# Nanobody design against a bacterial glutaredoxin domain-containing protein

Target, a glutaredoxin domain-containing protein from bacteria: MRITMVKKKLRDGSDCRKCEEVTEYLRGRGLWERIDEVIWAEEGNPDSPGVILGERLGVERAPFFVVRDDAGEVVYTSVLQLAQRLGQSVSTADRARDVDPDDVGGI

Starting nanobody: QWQLVESGGGLVQAGGSLRLSCTASGFTFEIRLMGWYRQTAGNEREWVAFIHSNGKTIYADSVKGRFTISRDNAKNTVYLQMNSLKPEDTAVYYCATLDHRGDVIITYWGQGTPVTVSS

A model of the two together, with the target as the first chain:
């Protein structure tokens, strides 16, 4: 199993707020070490690897995760769905935070 | 149930051309992104070309300028026109589509059609 995380980098070089929240969620659950690769969708750079991958997959939001194994390729656009795939429980508070992402930096 | 059936594979000389077809059923074809992957023995499948429902195309660098993806929504069919074929294009070619299930996206594959490019 290989997990690639796509993160958005804003024009000013900062990480998007949602990407930071998702990263902190993964660290708090001991799941950050499960991420094998981070690639970037750089705002304003259509040649960045993350923008190209998002266009190929029809994904317009960051962060997202591509999970590859012998059986195939699955994309998760929710860290909570990834956590459930990895055998973690997801609280009601976690679900509430994920349902309505902040428009700043997420789009 | 979703079905993808590839055809048009075969043996061709280097520099030659081949046209692959993929007929789809079990889903609303005209709203779906369609694409092609290929696989050589012992390697992961690699993407080749995708075509969006609005006709926008995207190509892997290795095939850009040589391969053309197109679709015929009336026939539920996606095509891959492969020109200027090279021995390194030898692979099993898979038709693919994406199933968006909320926060999860699953890739569906056909059974594949083998292409051999001899030198």
């Amino acid at each position: 199993m290989r997990i690639t995380m796509v993160k958005k980098k804003l024009r000013d070089g900062s990480d998007c707020r949602k990407c930071e929240e998702v990263t902190e969620y993964l660290r708090g659950r001991g799941l950050w070490e499960r991420i094998d690769e981070v690639i970037w969708a750089e705002e304003g750079n259509p040649d960045s690897p993350g923008v190209i991958l998002g266009e190929r997959l029809g994904v317009e939001r960051a962060p997202f995760f591509v999970v590859r194994d012998d059986a195939g390729e699955v994309v998760y656009t929710s860290v909570l769905q990834l956590a459930q795939r990895l055998g973690q429980s997801v609280s009601t508070a976690d679900r509430a935070r994920d349902v309505d992402p902040d428009d700043v930096g997420g789009i | 149930q979703w079905q993808l059936v590839e055809s048009g594979g075969g043996l061709v000389q280097a520099g030659g051309s081949l046209r692959l077809s993929c007929t789809a059923s079990g889903f609303t074809f005209e709203i779906r992104l369609m694409g092609w992957y290929r696989q050589t023995a012992g390697n992961e499948r690699e993407w080749v070309a995708f075509i969006h429902s609005n006709g926008k195309t995207i190509y892997a660098d290795s095939v850009k300028g040589r391969f053309t993806i197109s679709r015929d929504n009336a026939k539920n069919t996606v095509y891959l026109q492969m020109n200027s074929l090279k021995p390194e294009d030898t692979a099993v070619y898979y038709c693919a589509t994406l199933d968006h299930r909320g926060d999860v996206i699953i890739t569906y594959w056909g059974q594949g059609t083998p292409v051999t490019v001899s030198s």

Every structure and effect described here comes from predicting the complex and rating its interface, not from measurement.

## CDR2 and the target helix

The first variant made the change Ile58→Phe in the binder's CDR2 (numbering is sequential along each chain), where isoleucine rested against Glu55 in a target helix. It was predicted to improve binding greatly and became the working design. Phe58 touched both Glu55 and Arg56 of the target, probably because a flat ring suits the long side chain and planar tip of arginine. Binder His52 and His100 gained hydrogen bonds to the backbone of target Arg56 and Leu57, respectively, while binder Tyr37 lost its bond to Arg56.

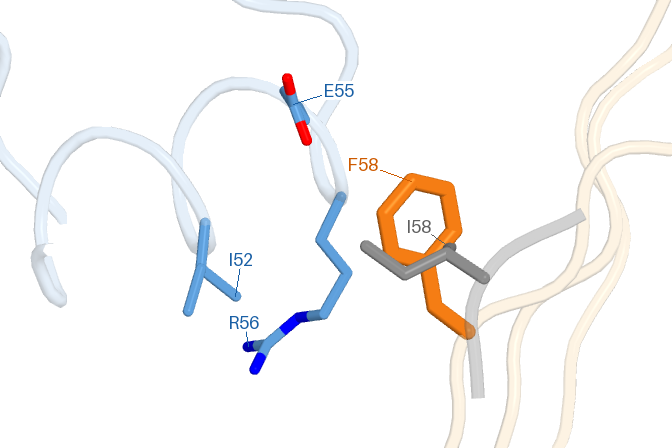
Ile58→Phe, with the old side chain in gray, the new one in orange, and target Ile52, Glu55 and Arg56 in blue. The close-ups each come from a single predicted structure, whose polar contacts are dashed; the description keeps to bonds found in a majority of the models.

His52→Phe replaced the CDR2 histidine that hydrogen-bonded to the backbone of target Glu55 and Arg56. The change was computed to be strongly unfavorable. No reliable binding arrangement emerged. Phenylalanine cannot make those bonds, and its larger ring may also have fitted poorly so close to the target backbone.

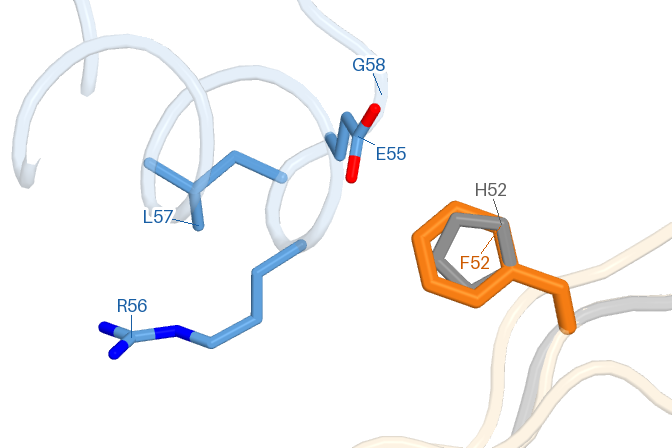
His52→Phe, laid onto the earlier design's pose, beside target Glu55 through Gly58.

His52→Tyr put a longer polar aromatic in place of the same backbone-bonding histidine. This variant underperformed the working design in silico by a wide margin. Yet Tyr52 bonded to the backbone of target Glu55, Arg56 and Gly58, and binder Thr107 gained packing and a backbone pairing with target Glu73. These contacts do not explain the loss, though both replacements suggest a preference for histidine's compact ring.

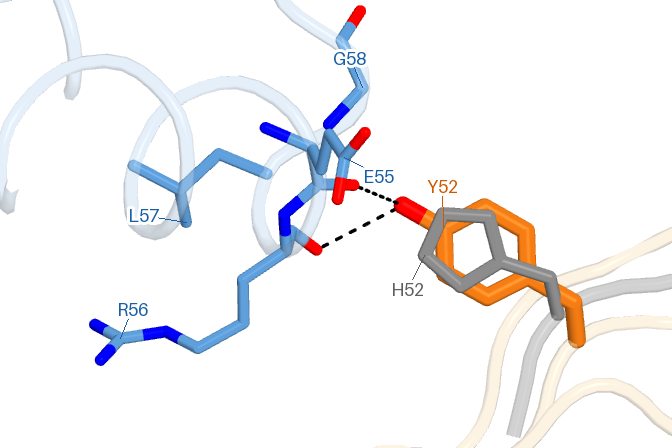
His52→Tyr with target Glu55, Arg56, Leu57 and Gly58.

## CDR3 and the edge of CDR2

In CDR3, His100→Leu exchanged a side chain that hydrogen-bonded to the backbone of target Leu57. The variant was predicted to bind much more weakly. Leu100 made no lasting contact with the target, although the contacts alone do not establish why the cost was so large.

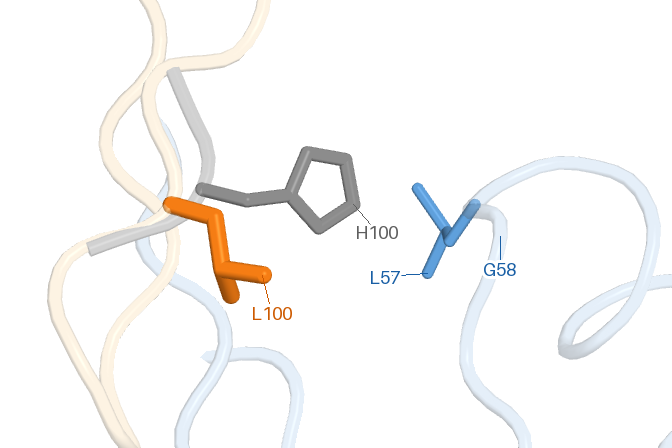
His100→Leu near target Leu57 and Gly58.

Ile105→Leu altered a CDR3 residue that lay against target Val75 and paired with it backbone to backbone. Binding was predicted to be severely impaired, and the complex could not be modelled with confidence. Isoleucine branches at its β-carbon and favors an extended backbone, so it may support pairing with this target strand better than its isomer does.

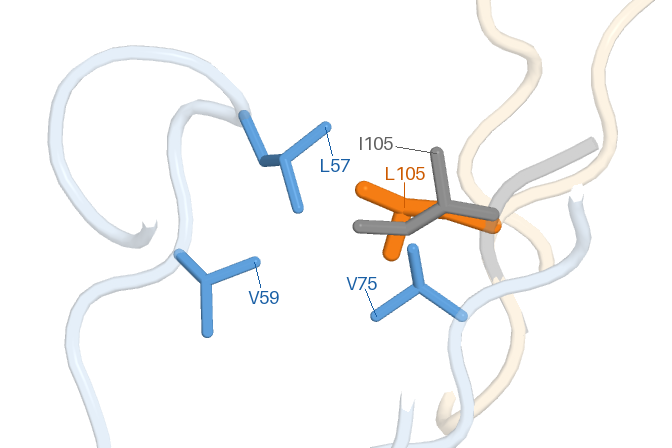
Ile105→Leu with target Leu57, Val59 and Val75.

Back in CDR2, Phe58→His swapped the ring lying on target Glu55 and Arg56 for a smaller, more polar one. It underperformed in silico. His58 still touched both residues, but binder His100 lost its bond to the backbone of target Leu57. Histidine probably preserved the flat shape while offering less nonpolar surface.

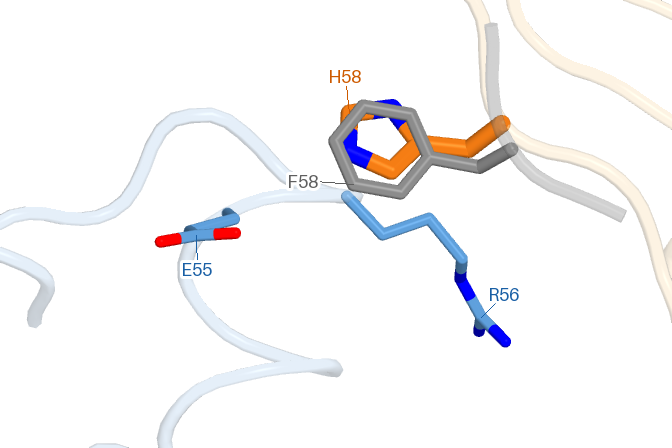
Phe58→His beside target Glu55 and Arg56.

Asp103→Gln removed a negative charge from CDR3. The aspartate bonded through its backbone to target Thr77, touched Ser78 and sat near the like charge of target Asp98. The change was computed to be about neutral and was not carried forward. Gln103 kept the bonds and packing without the charge repulsion, suggesting that the backbone mattered more here than the charge.

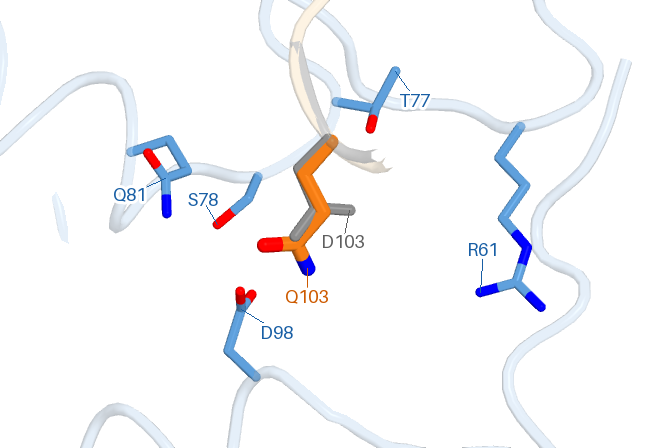
Asp103→Gln among target Arg61, Thr77, Ser78, Gln81 and Asp98.

Farther along CDR3, Thr107→Asp replaced a threonine that hydrogen-bonded to the backbone of target Glu73. This was computed to be highly unfavorable, leaving the binder's placement uncertain. A carboxylate may have been repelled by Glu73, and aspartate is also less suited to strands than threonine.

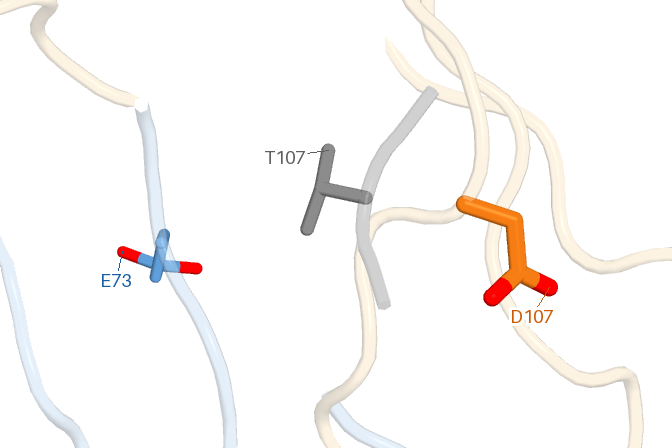
Thr107→Asp, laid onto the earlier design's pose, next to target Glu73.

## The patch around target Arg56 and Leu57

Phe50→Asn traded a CDR2 ring that pressed against target Arg56 for a small amide. Much weaker binding was predicted. Asn50 formed a hydrogen bond to the Arg56 backbone, which apparently could not make up for the loss of a broad aromatic surface against that residue.

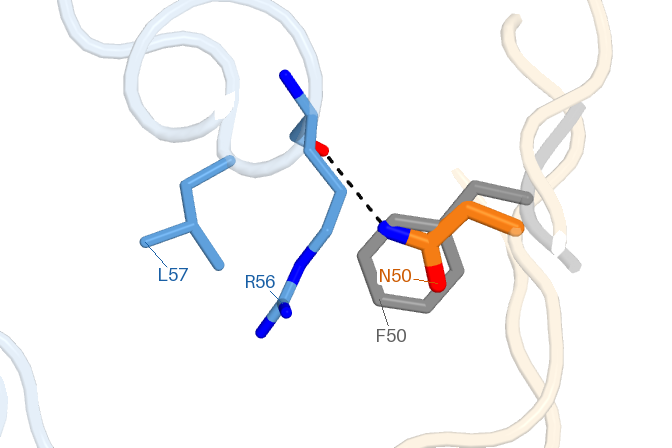
Phe50→Asn with target Arg56 and Leu57.

Phe58→Lys put a flexible, positively charged side chain in place of the binder ring that lay across target Glu55 and Arg56. The change was predicted to impair binding severely. No convincing complex was obtained, so the reason is uncertain. Lysine could in principle pair with Glu55, but it lacks a flat surface and may have been repelled by Arg56.

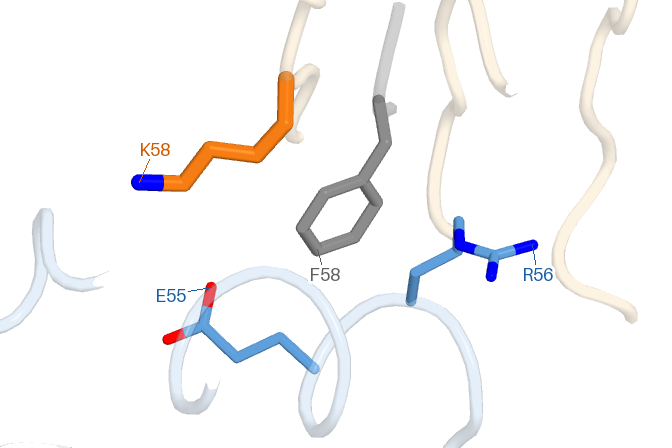
Phe58→Lys beside target Glu55 and Arg56.

Phe58→Leu kept a hydrophobic side chain where the binder's ring had covered target Glu55 and Arg56. The variant fell far short of the working design in silico. Leu58 reached only Glu55, as the original isoleucine had, and binder His52 lost both its bonds to the target backbone. Hydrophobicity without a flat ring seemed insufficient.

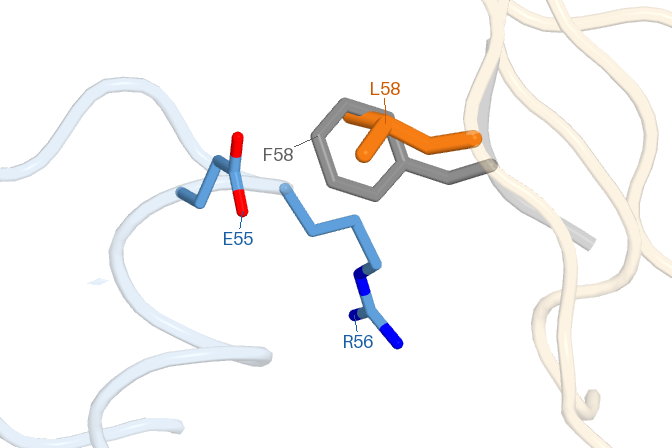
Phe58→Leu with target Glu55 and Arg56.

Leu98→Tyr enlarged the CDR3 side chain that nestled against target Leu57. It was predicted to impair binding greatly. The prediction gave no dependable pose, so the cause is uncertain, but a bulky ring with a polar tip may not have fitted a site that suited leucine.

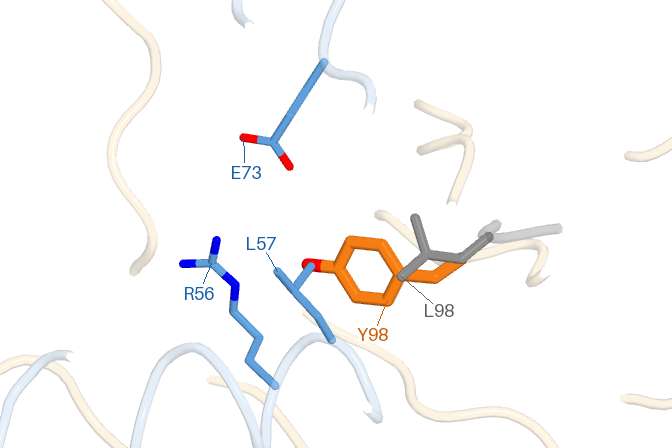
Leu98→Tyr with target Arg56, Leu57 and Glu73.

Phe58→Thr placed a short, polar side chain at the binder's contact with target Glu55 and Arg56. The change was computed to be very unfavorable, and no well-defined complex resulted. Threonine probably had too little reach and surface to span the two helix residues.

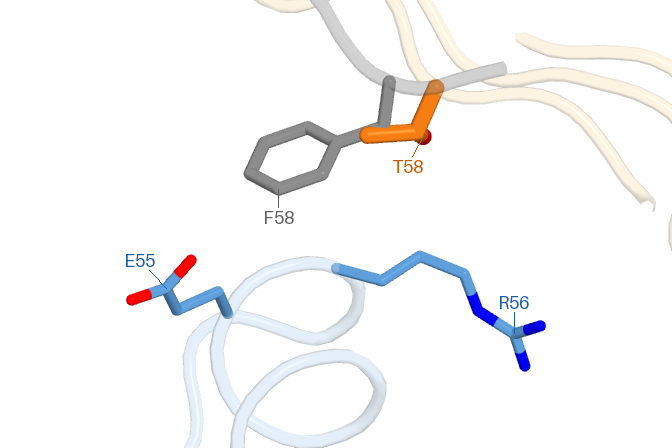
Phe58→Thr next to target Glu55 and Arg56.

Leu98→Thr shortened the binder residue resting on target Leu57. This variant was predicted to bind far more weakly. Thr98 had no consistent target contact and binder His100 lost its bond to the Leu57 backbone, although binder Thr107 gained packing and backbone pairing with target Glu73. Together with the tyrosine result, this suggested a need for a medium-sized nonpolar side chain.

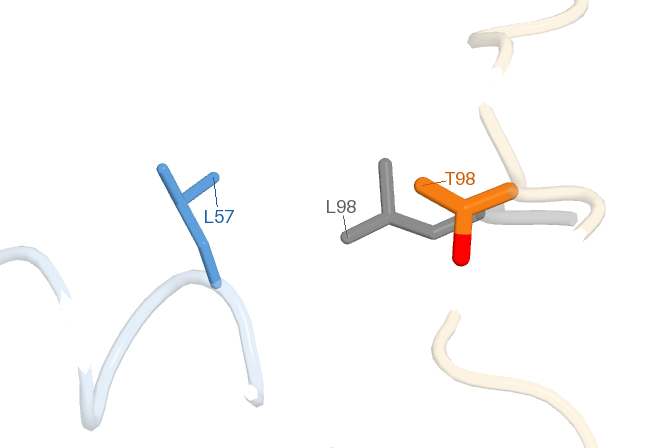
Leu98→Thr facing target Leu57.

His100→Ile put a β-branched residue in place of the CDR3 histidine bonded to the backbone of target Leu57. Predicted binding was essentially unchanged, and the working design kept histidine. Like leucine, Ile100 made no persistent target contact, so the missing hydrogen bond cannot by itself explain leucine's large penalty. Here binder Thr107 gained a backbone pairing with target Glu73, which may have compensated.

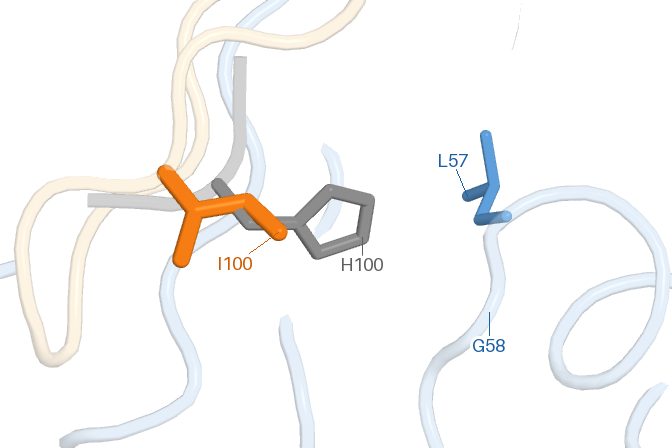
His100→Ile near target Leu57 and Gly58.

## The CDR3 strand and CDR1

Ile105→Asn introduced a polar amide where the binder had both packing and backbone pairing with target Val75. It heavily underperformed in silico, with no trustworthy pose. Asparagine lacks isoleucine's nonpolar bulk and, like leucine, its β-branch, which fits the idea that this position needs a strand-forming hydrophobic residue.

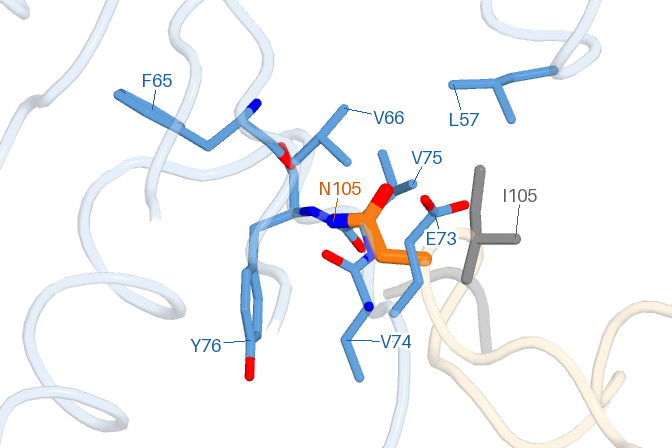
Ile105→Asn, laid onto the earlier design's pose, with target Leu57, Phe65, Val66 and Glu73 through Tyr76.

In CDR1, Leu33→Ile reshaped a side chain that only grazed target Arg56. The variant was predicted to bind much more tightly and became the working design. Ile33 lightly brushed target Arg56, Leu57 and Gly58, and binder Thr107 gained a backbone pairing with target Glu73. That pairing also appeared in variants that did not improve, so the contacts do not fully explain the gain. A subtle shift in how the binder sat is one possibility.

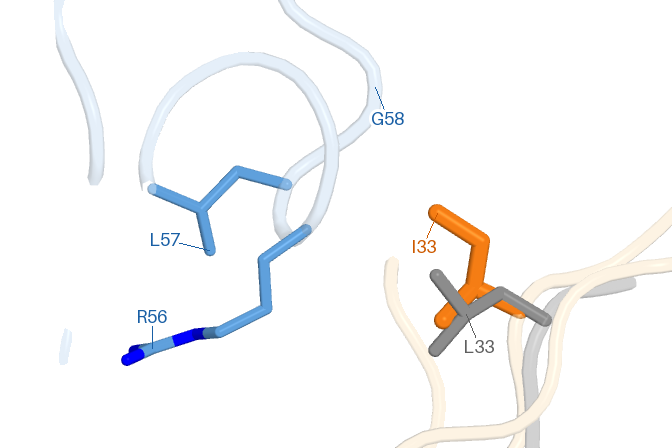
Leu33→Ile with target Arg56, Leu57 and Gly58.

## The whole interface

The best design carried Leu33→Ile + Ile58→Phe. It far outperformed the starting nanobody in silico, and its interface was modelled with confidence.

Final sequence: QWQLVESGGGLVQAGGSLRLSCTASGFTFEIRIMGWYRQTAGNEREWVAFIHSNGKTFYADSVKGRFTISRDNAKNTVYLQMNSLKPEDTAVYYCATLDHRGDVIITYWGQGTPVTVSS

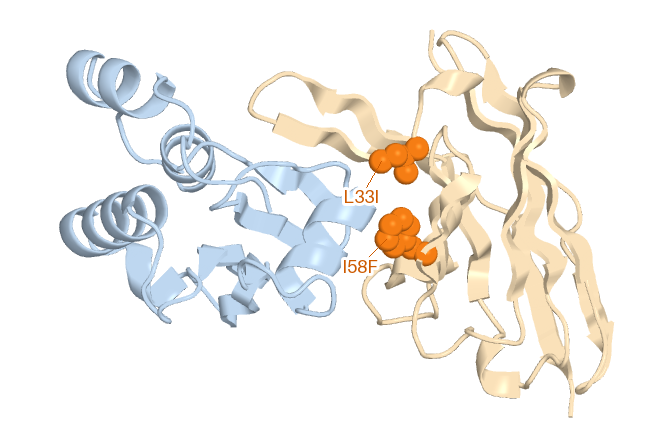
The final complex, with the target in pale blue, the binder in pale orange and the side chains changed by Leu33→Ile + Ile58→Phe as orange spheres.

The predictions favored a binder that engaged two neighboring surfaces. At the end of the target helix, binder Trp47, Phe50, His52 and Phe58 gathered around target Arg56. Phenylalanine was preferred at binder positions 50 and 58, compact histidine at 52, leucine at 98 against target Leu57, and isoleucine at 33 on the fringe.

Along the target strand and the loop after it, binder Thr107, Ile105 and Asp103 paired their backbones with target Glu73, Val75 and Thr77, supported by contacts from binder Tyr37, Val104 and Trp109. The predictions favored β-branched residues at 105 and 107. Position 103 tolerated glutamine, and 100 tolerated isoleucine but not leucine.

The predictions argued against nonaromatic residues at binder position 58, a small amide at 50, larger rings at 52, bulky or small polar residues at 98, loss of the β-branch at 105 and a negative charge at 107. Extra hydrogen bonds were no reliable substitute for a side chain of suitable shape.